User: The target is a DUF952 domain-containing protein from Chitinophagaceae: MDSQVIYHLTTVEEWEDAQDKGSYEPPSFQREGFVHCCTQEQLESVQERHFKGQENLVKLVIDPSLLNQKLQYDRDEQLQQEFPHVYGPLNLSAVIEIVFLAPITSDKENIDNRRVD

The starting design is an antibody Fv: VH: EVQLVQSGAEVKKPGSSVKVSCKASGYTSNRYYISWVRQAPGQGLEWMGEIYMANGNPYYAQKFQGRVTITADESTSTAYMELSSLRSEDTAVYYCARREIHSLSTLDYWGQGTLVTVSS VL: NFMLTQPHSVSESPGKTVTISCTRSSGSIGSFDVQWYQQRPGSAPTTVIYRKDKRASGVPDRFSGSIDSSSNSASLTISGLKTEDEADYYCQSMDYTTRPMVFGGGTKLTVL

Predicted complex (target, then binder):
Amino acid sequence: MDSQVIYHLTTVEEWEDAQDKGSYEPPSFQREGFVHCCTQEQLESVQERHFKGQENLVKLVIDPSLLNQKLQYDRDEQLQQEFPHVYGPLNLSAVIEIVFLAPITSDKENIDNRRVD
Amino acid sequence: EVQLVQSGAEVKKPGSSVKVSCKASGYTSNRYYISWVRQAPGQGLEWMGEIYMANGNPYYAQKFQGRVTITADESTSTAYMELSSLRSEDTAVYYCARREIHSLSTLDYWGQGTLVTVSS
Amino acid sequence: NFMLTQPHSVSESPGKTVTISCTRSSGSIGSFDVQWYQQRPGSAPTTVIYRKDKRASGVPDRFSGSIDSSSNSASLTISGLKTEDEADYYCQSMDYTTRPMVFGGGTKLTVL
């Protein structure tokens, strides 16, 4: 069975804290009890809606087969989409790549930040 | 034991290309990056780019965009850096170095270096 | 684009303490990883300090790293200086937006 990777967007500071603690819990985790993730098709929208202009942003690439917590797709009624949620702290061993993301800007001339090469 | 072993020294003419190899051993997976860093005689360290060994995706420093090509052969755990249109200013020791996947910028193991001399 | 500025050289006697500075030209230095590398003549660099203040494996505890937000600088401190510490030292950081790794110009440490 092929596992499609899922993604989580966070800051460098939050990722550095996770490395020191040995697991990753975003600030929303304390309130919600799960880690918000997304699929590749959802990535650009998530960055634009929640992280527009955010500097020091990283994308965690997650292999679901390496998760030690339950993965569940929950529907967001506003967006009419299902998003992957990890119900528990994210184990670092499930993160198989970290990709720096350039901030999204509103100007059209910033093509280099949006091109895939 | 983690090791990075590079190909031997090369002497090149201006206008030619050089391709340096970096073979990794002692790893249990391909989930790491290989960076390339050069050092001209008597000068400091200059980052050229890197490649993720698991998927072969490279990233280049802007200064070298268009002249450097970084590739990987996963089956042999070997990364390659090719620099084209060589000039005398490209005379340097070229290092490969590993960045493990959870690190944002740390180079934790270095190859022995490869001297590339560009002279007519 | 940013630069990391180090003194060109420092010297100190065996047994003393030396501090090598690394000043970042733009962006808060505390927001980014900072590494320190040691390079002896004719040898490849080796990692001494990573992620601001963590010692690499096998590095003696007389080596330490620190950050000073007020001067926007990182420092490598070597206490109990030994003649074997004579080397070039490079700081390194990156800009996560443009993603280049940047090295400081290097500092030659002489142990007299």

How does it sit on the target?

Model: All structures and outcomes here are computed predictions, not measurements. Numbering is sequential along each chain; antibody residues carry VH or VL, and unprefixed residues are the target's.

In CDR-H3, VH H102 rests against W15, L92 and V95, while VH L104 meets the hydrophobic V12, W15, I98 and F100. VL M94, VL Y96 and VL R99 gather around F100. Along an acidic helix, VL R51 and VL K54 form salt bridges with D20, and VL K52 with E16. VL D33 lies near E16 too, pairing like charges.

User: Is VH H102T + VL D33N + VL K54H an improvement or a regression over the starting template?

Model: A predicted regression. VH T102 keeps W15 but loses histidine's packing and hydrogen bonds to the L92 and V95 backbone. VL N33 hydrogen-bonds to E16, while VL H54 trades the D20 salt bridge for a hydrogen bond. The losses probably outweigh any relief of repulsion.

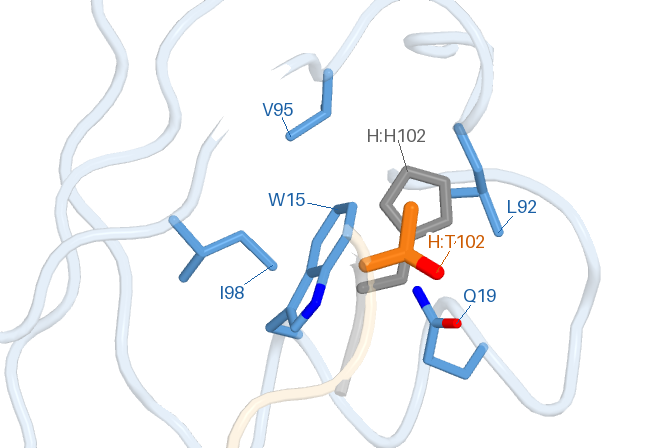
VH H102T, old side chain gray and new orange, with target W15, L92 and V95 in blue. The close-ups each come from a single predicted structure, whose polar contacts are dashed; only those that persist from model to model count as bonds in the text.

User: How would you classify VH L104H + VL Y96N + VL R99S: affinity-enhancing, affinity-reducing or neutral?

Model: Affinity-reducing, as modelled. All three original side chains touch F100; no replacement holds a steady contact, and the antibody sits differently. Polar residues seem poorly suited to this hydrophobic patch, though no single substitution can be blamed.

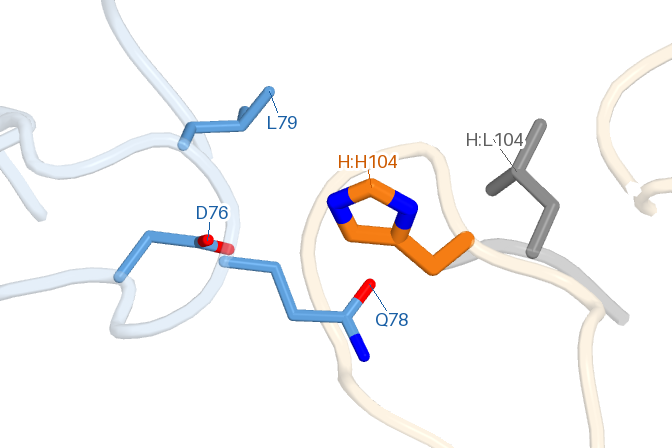
VH L104H near target D76, Q78 and L79, with the old binder laid onto the new pose.

User: Would VL D33R outcompete the template?

Model: Plausibly not; they are predicted to be evenly matched. Arginine replaces the repulsion with salt bridges to E16 and D17. However, VL R51 loses its hold on Q19 and the E16 backbone, and VL Y96 leaves F100, which may cancel the gain. The template stays.

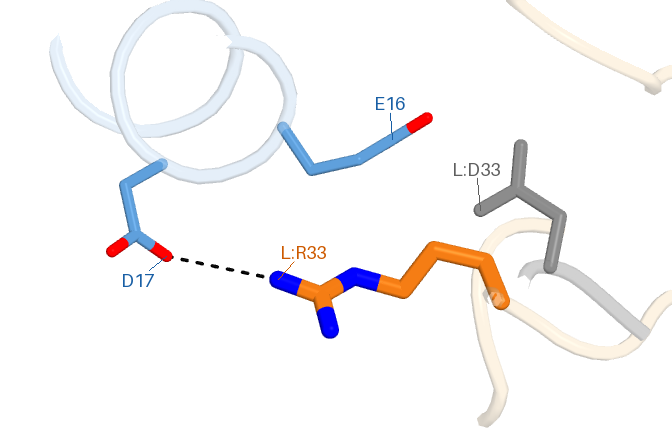
VL D33R with target E16 and D17.

User: Does VH Y52F + VH N57R + VL D33S leave binding unchanged?

Model: No, predicted binding goes up, and this mutant becomes the template. VL S33 hydrogen-bonds to E16, offering a small neutral partner in place of a like charge. In CDR-H2, VH F52 gives up tyrosine's hydrogen bond to the I96 backbone, and VH position 57 has no steady contact either way. Elsewhere, VH L104 gains V58 and VH R31 loses its salt bridge to D63. Serine is an appealing explanation, but its effect isn't isolated.

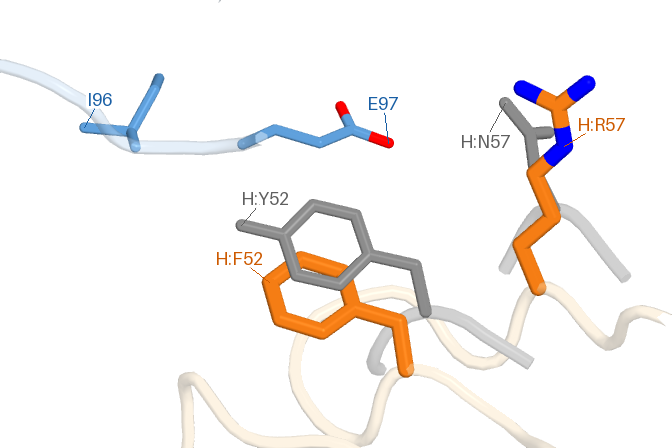
VH Y52F + VH N57R with target I96 and E97.

User: Is VH I101R + VL M94A a step forward or back for binding?

Model: A predicted step forward, so both substitutions join the template. Where isoleucine lies against I96, VH R101 only grazes S93, V95, I96 and I98. VL A94 still touches F100 with less bulk, while VL F32 gains V12 and VL R51 regains the E16 backbone. Alanine may let neighboring loops settle, but either substitution could be responsible.

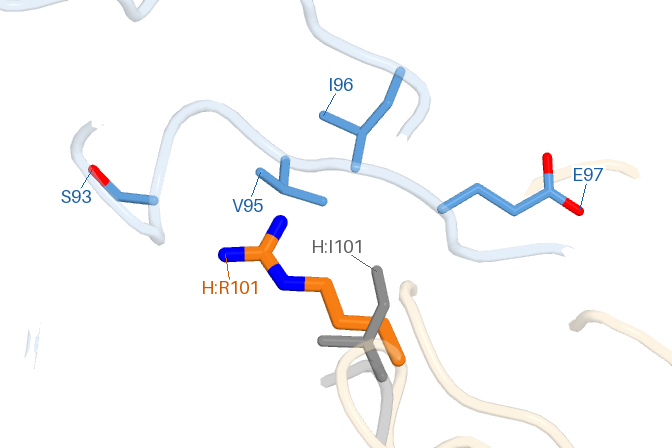
VH I101R with target S93, V95, I96 and E97.

User: Does VH R101I + VL R51W + VL Y96F enhance affinity, reduce it or neither?

Model: It sharply reduces predicted affinity. VL W51 lies against the helix but loses the D20 salt bridge and the hydrogen bond to the E16 backbone. VL F96 loses L101, and VH I101 returns to I96. Removing a positive charge from this acidic surface is a likely cost, though the other substitutions may contribute.

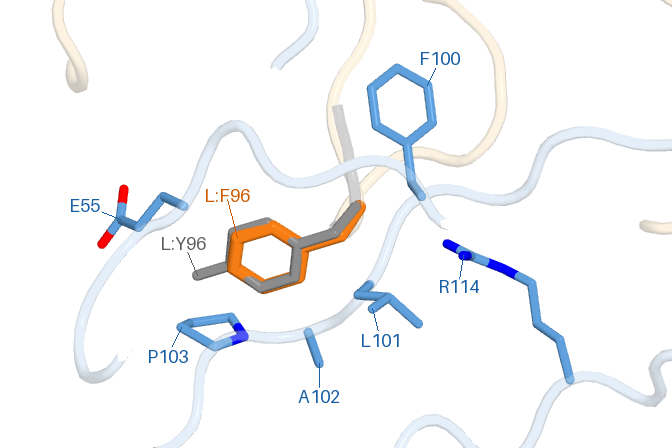
VL Y96F with target E55, L101, A102 and P103.

User: Would VH R57K beat the template to the target?

Model: Probably not; they look level in the predictions, and arginine stays. Neither side chain holds a steady contact, so exchanging one positive residue for another appears to matter little.

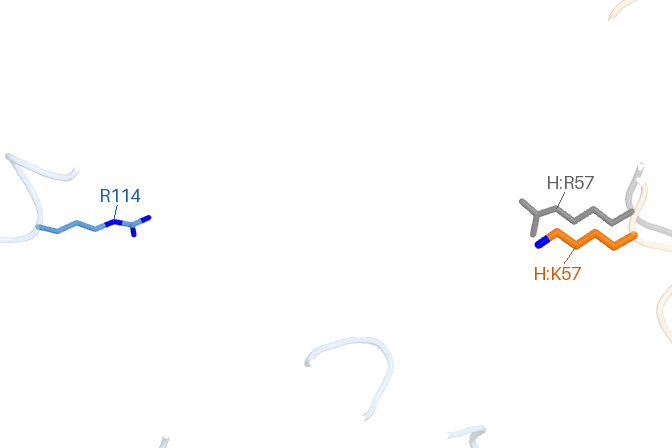
VH R57K with target R114.

User: Is binding the same with VH Y59L + VH R101K + VL F32H?

Model: No, it is predicted to fall steeply. In CDR-L1, VL F32 spans V12, N56 and F100, whereas histidine only brushes V12. VH L59 loses tyrosine's faint contacts, and VH K101 leans on I96. VH L104 also loses I98, and VL A94 loses F100, suggesting that the hydrophobic center loosens.

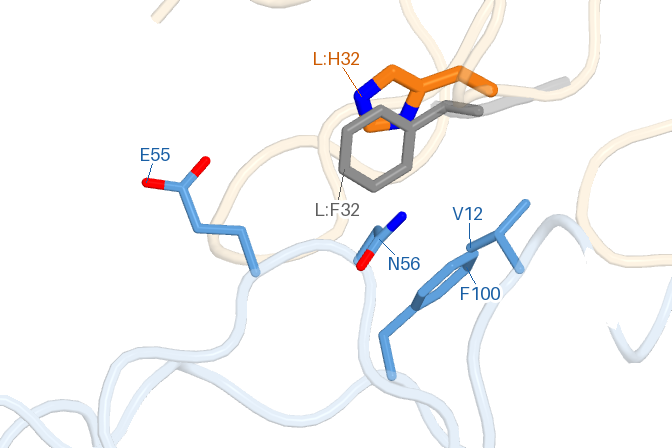
VL F32H with target V12, N56 and F100.

User: Is VL S33N an improvement or a regression?

Model: A regression in computed binding. Asparagine keeps the hydrogen bond to E16 and adds packing against it, so the contacts alone don't explain the drop. Serine may offer that bond in a better geometry.

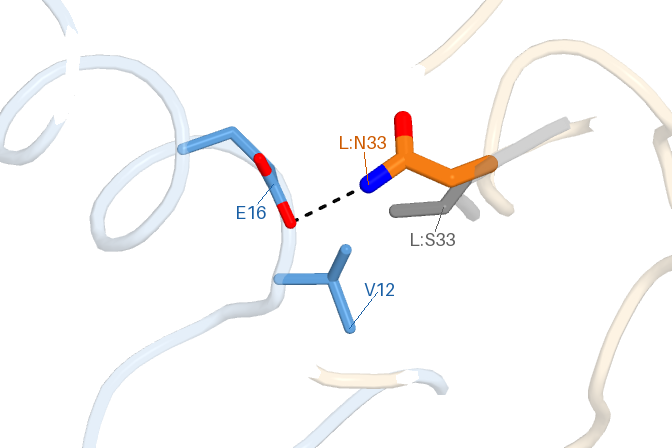
VL S33N with target V12 and E16.

User: How would you class the effect of VH P58T + VL R99S on affinity?

Model: Neutral, by prediction, and neither is kept. VH position 58 has no steady contact before or after, and VL R99 only skims V116 in this template, so serine has little to lose.

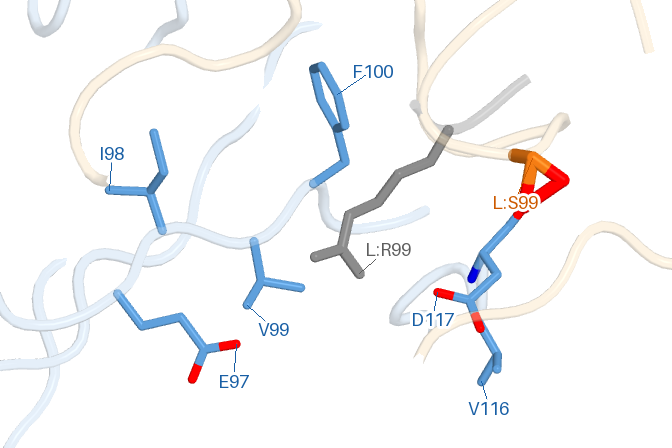
VL R99S with target F100, V116 and D117.

User: Would VH R101F outcompete the template?

Model: No, it is expected to lose. Phenylalanine settles against V95 and I96, which arginine merely grazes, but neighboring VH H102 loses its packing on V95. The rigid ring may gain contact at the expense of a more useful neighbor.

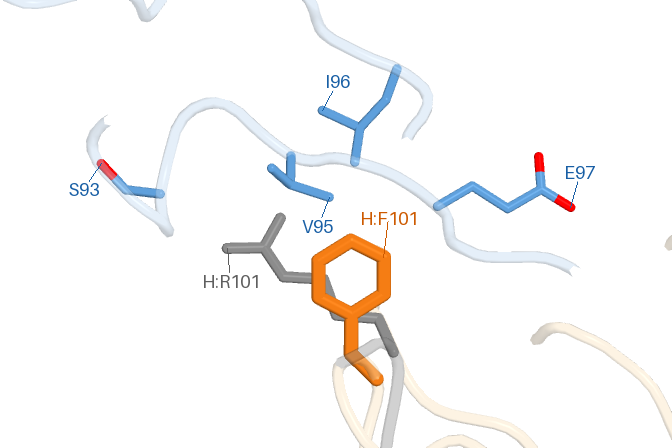
VH R101F with target S93, V95, I96 and E97.

User: Does VL S31N + VL T98R leave binding unchanged?

Model: Yes, about unchanged as modelled, so the template stands. VL N31 firms up a light contact with N56, but VL F32 loses V12, possibly an even trade. VL position 98 makes no steady contact with either side chain.

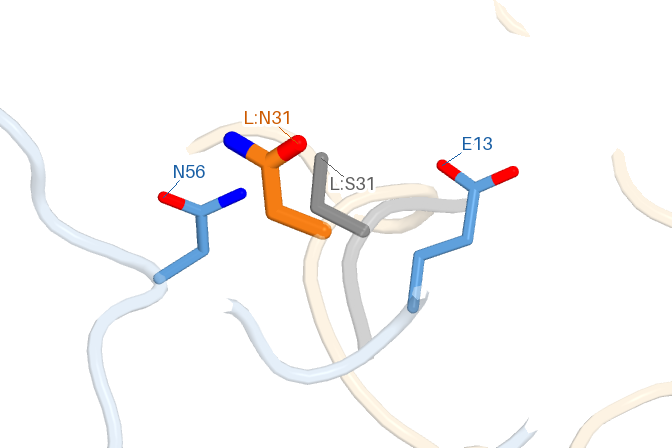
VL S31N with target E13 and N56.

User: Is VL D95V + VL T98N a gain or a setback for binding?

Model: A large predicted setback, which the contacts don't explain. Before and after, VL position 95 just brushes F100 and VL position 98 has no steady partner. The aspartate might help shape CDR-L3, but that is conjecture.

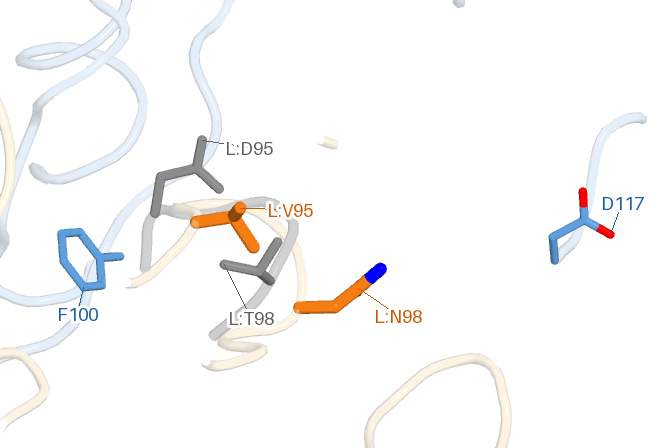
VL D95V + VL T98N with target F100 and D117.

User: Is VH Y33H + VH H102V + VL R99V affinity-enhancing, affinity-reducing or neutral?

Model: Affinity-reducing in the predictions. VH V102 keeps W15 and hydrogen-bonds through its own backbone, but its side chain cannot replace histidine's bonds to L92 and V95. VH H33 loses tyrosine's hydrogen bond to E97, and VL V99 loses a faint touch on V116. The missing hydrogen bonds are the likeliest cost.

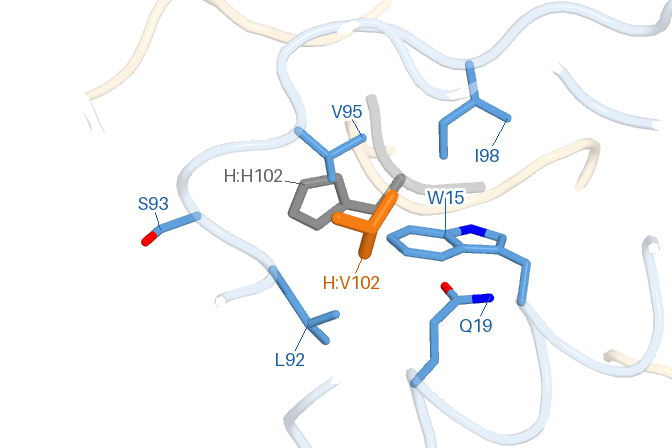
VH H102V with target W15, Q19, L92 and V95.

User: Would VL F32M + VL R51Y + VL K54H win out over the template?

Model: No, it is predicted to lose badly. Its placement is too uncertain to describe new contacts. It removes the ring covering V12, N56 and F100 along with both positive partners of D20, plausibly weakening two parts of the interface at once.

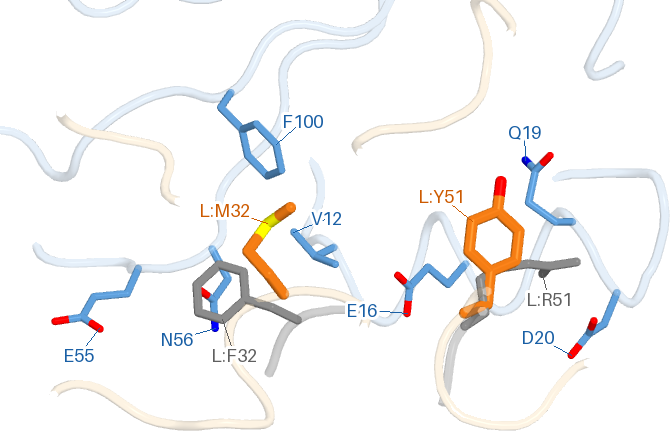
VL F32M + VL R51Y with target V12, E16, D20, N56 and F100.

User: Does binding stay the same with VH S29F?

Model: No, predicted binding rises, and the substitution is kept. Neither residue at this CDR-H1 position steadily touches the target, and VH L104 loses its W15 contact, so the contacts offer no explanation. An indirect effect on loop shape is possible.

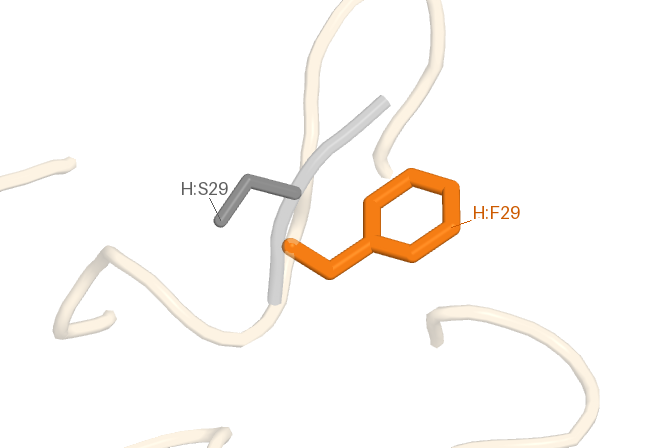
VH S29F, with the old binder laid onto the new pose and no target residue close enough to draw.

User: Which design comes out best overall?

Model: The one carrying VH S29F + VH Y52F + VH N57R + VH I101R + VL D33S + VL M94A. It is predicted to bind far better than the start, with a confidently modelled interface.

Its sequence is: VH: EVQLVQSGAEVKKPGSSVKVSCKASGYTFNRYYISWVRQAPGQGLEWMGEIFMANGRPYYAQKFQGRVTITADESTSTAYMELSSLRSEDTAVYYCARRERHSLSTLDYWGQGTLVTVSS VL: NFMLTQPHSVSESPGKTVTISCTRSSGSIGSFSVQWYQQRPGSAPTTVIYRKDKRASGVPDRFSGSIDSSSNSASLTISGLKTEDEADYYCQSADYTTRPMVFGGGTKLTVL

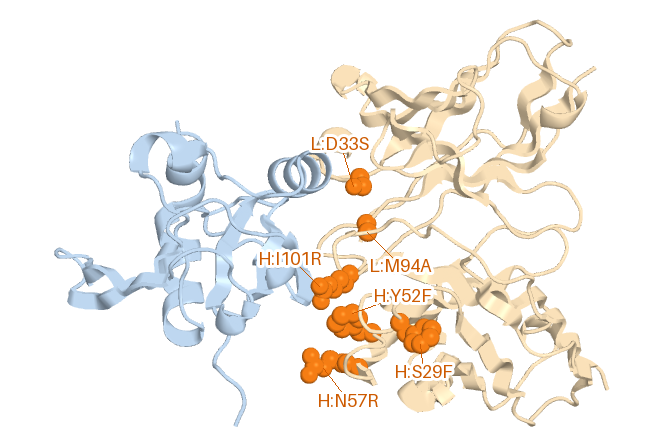
The final complex, target pale blue and binder pale orange, with side chains that differ from the start as orange spheres.

User: What does this target want from a binder?

Model: The predictions favor hydrophobic cover for V12 and F100, supplied by VH L104 and VL F32, with small VL A94 alongside and aromatic VL Y96 against L101 to P103. They favor VH H102, whose ring both packs and hydrogen-bonds at L92 and V95, and VH Y33 as a hydrogen-bond partner for E97. On the acidic helix, they favor positive VL R51 and VL K54 facing D20, and small, polar VL S33 facing E16.

Single substitutions support serine over asparagine at VL position 33, arginine over phenylalanine at VH position 101, and phenylalanine over serine at VH position 29. The other preferences rest on contacts and combined substitutions, so they are less certain. On that evidence, the predictions disfavor polar replacements over the hydrophobic patch, removing the charges opposite D20, replacing VH H102, and assuming that a residue with little contact, such as VL D95, is free to change.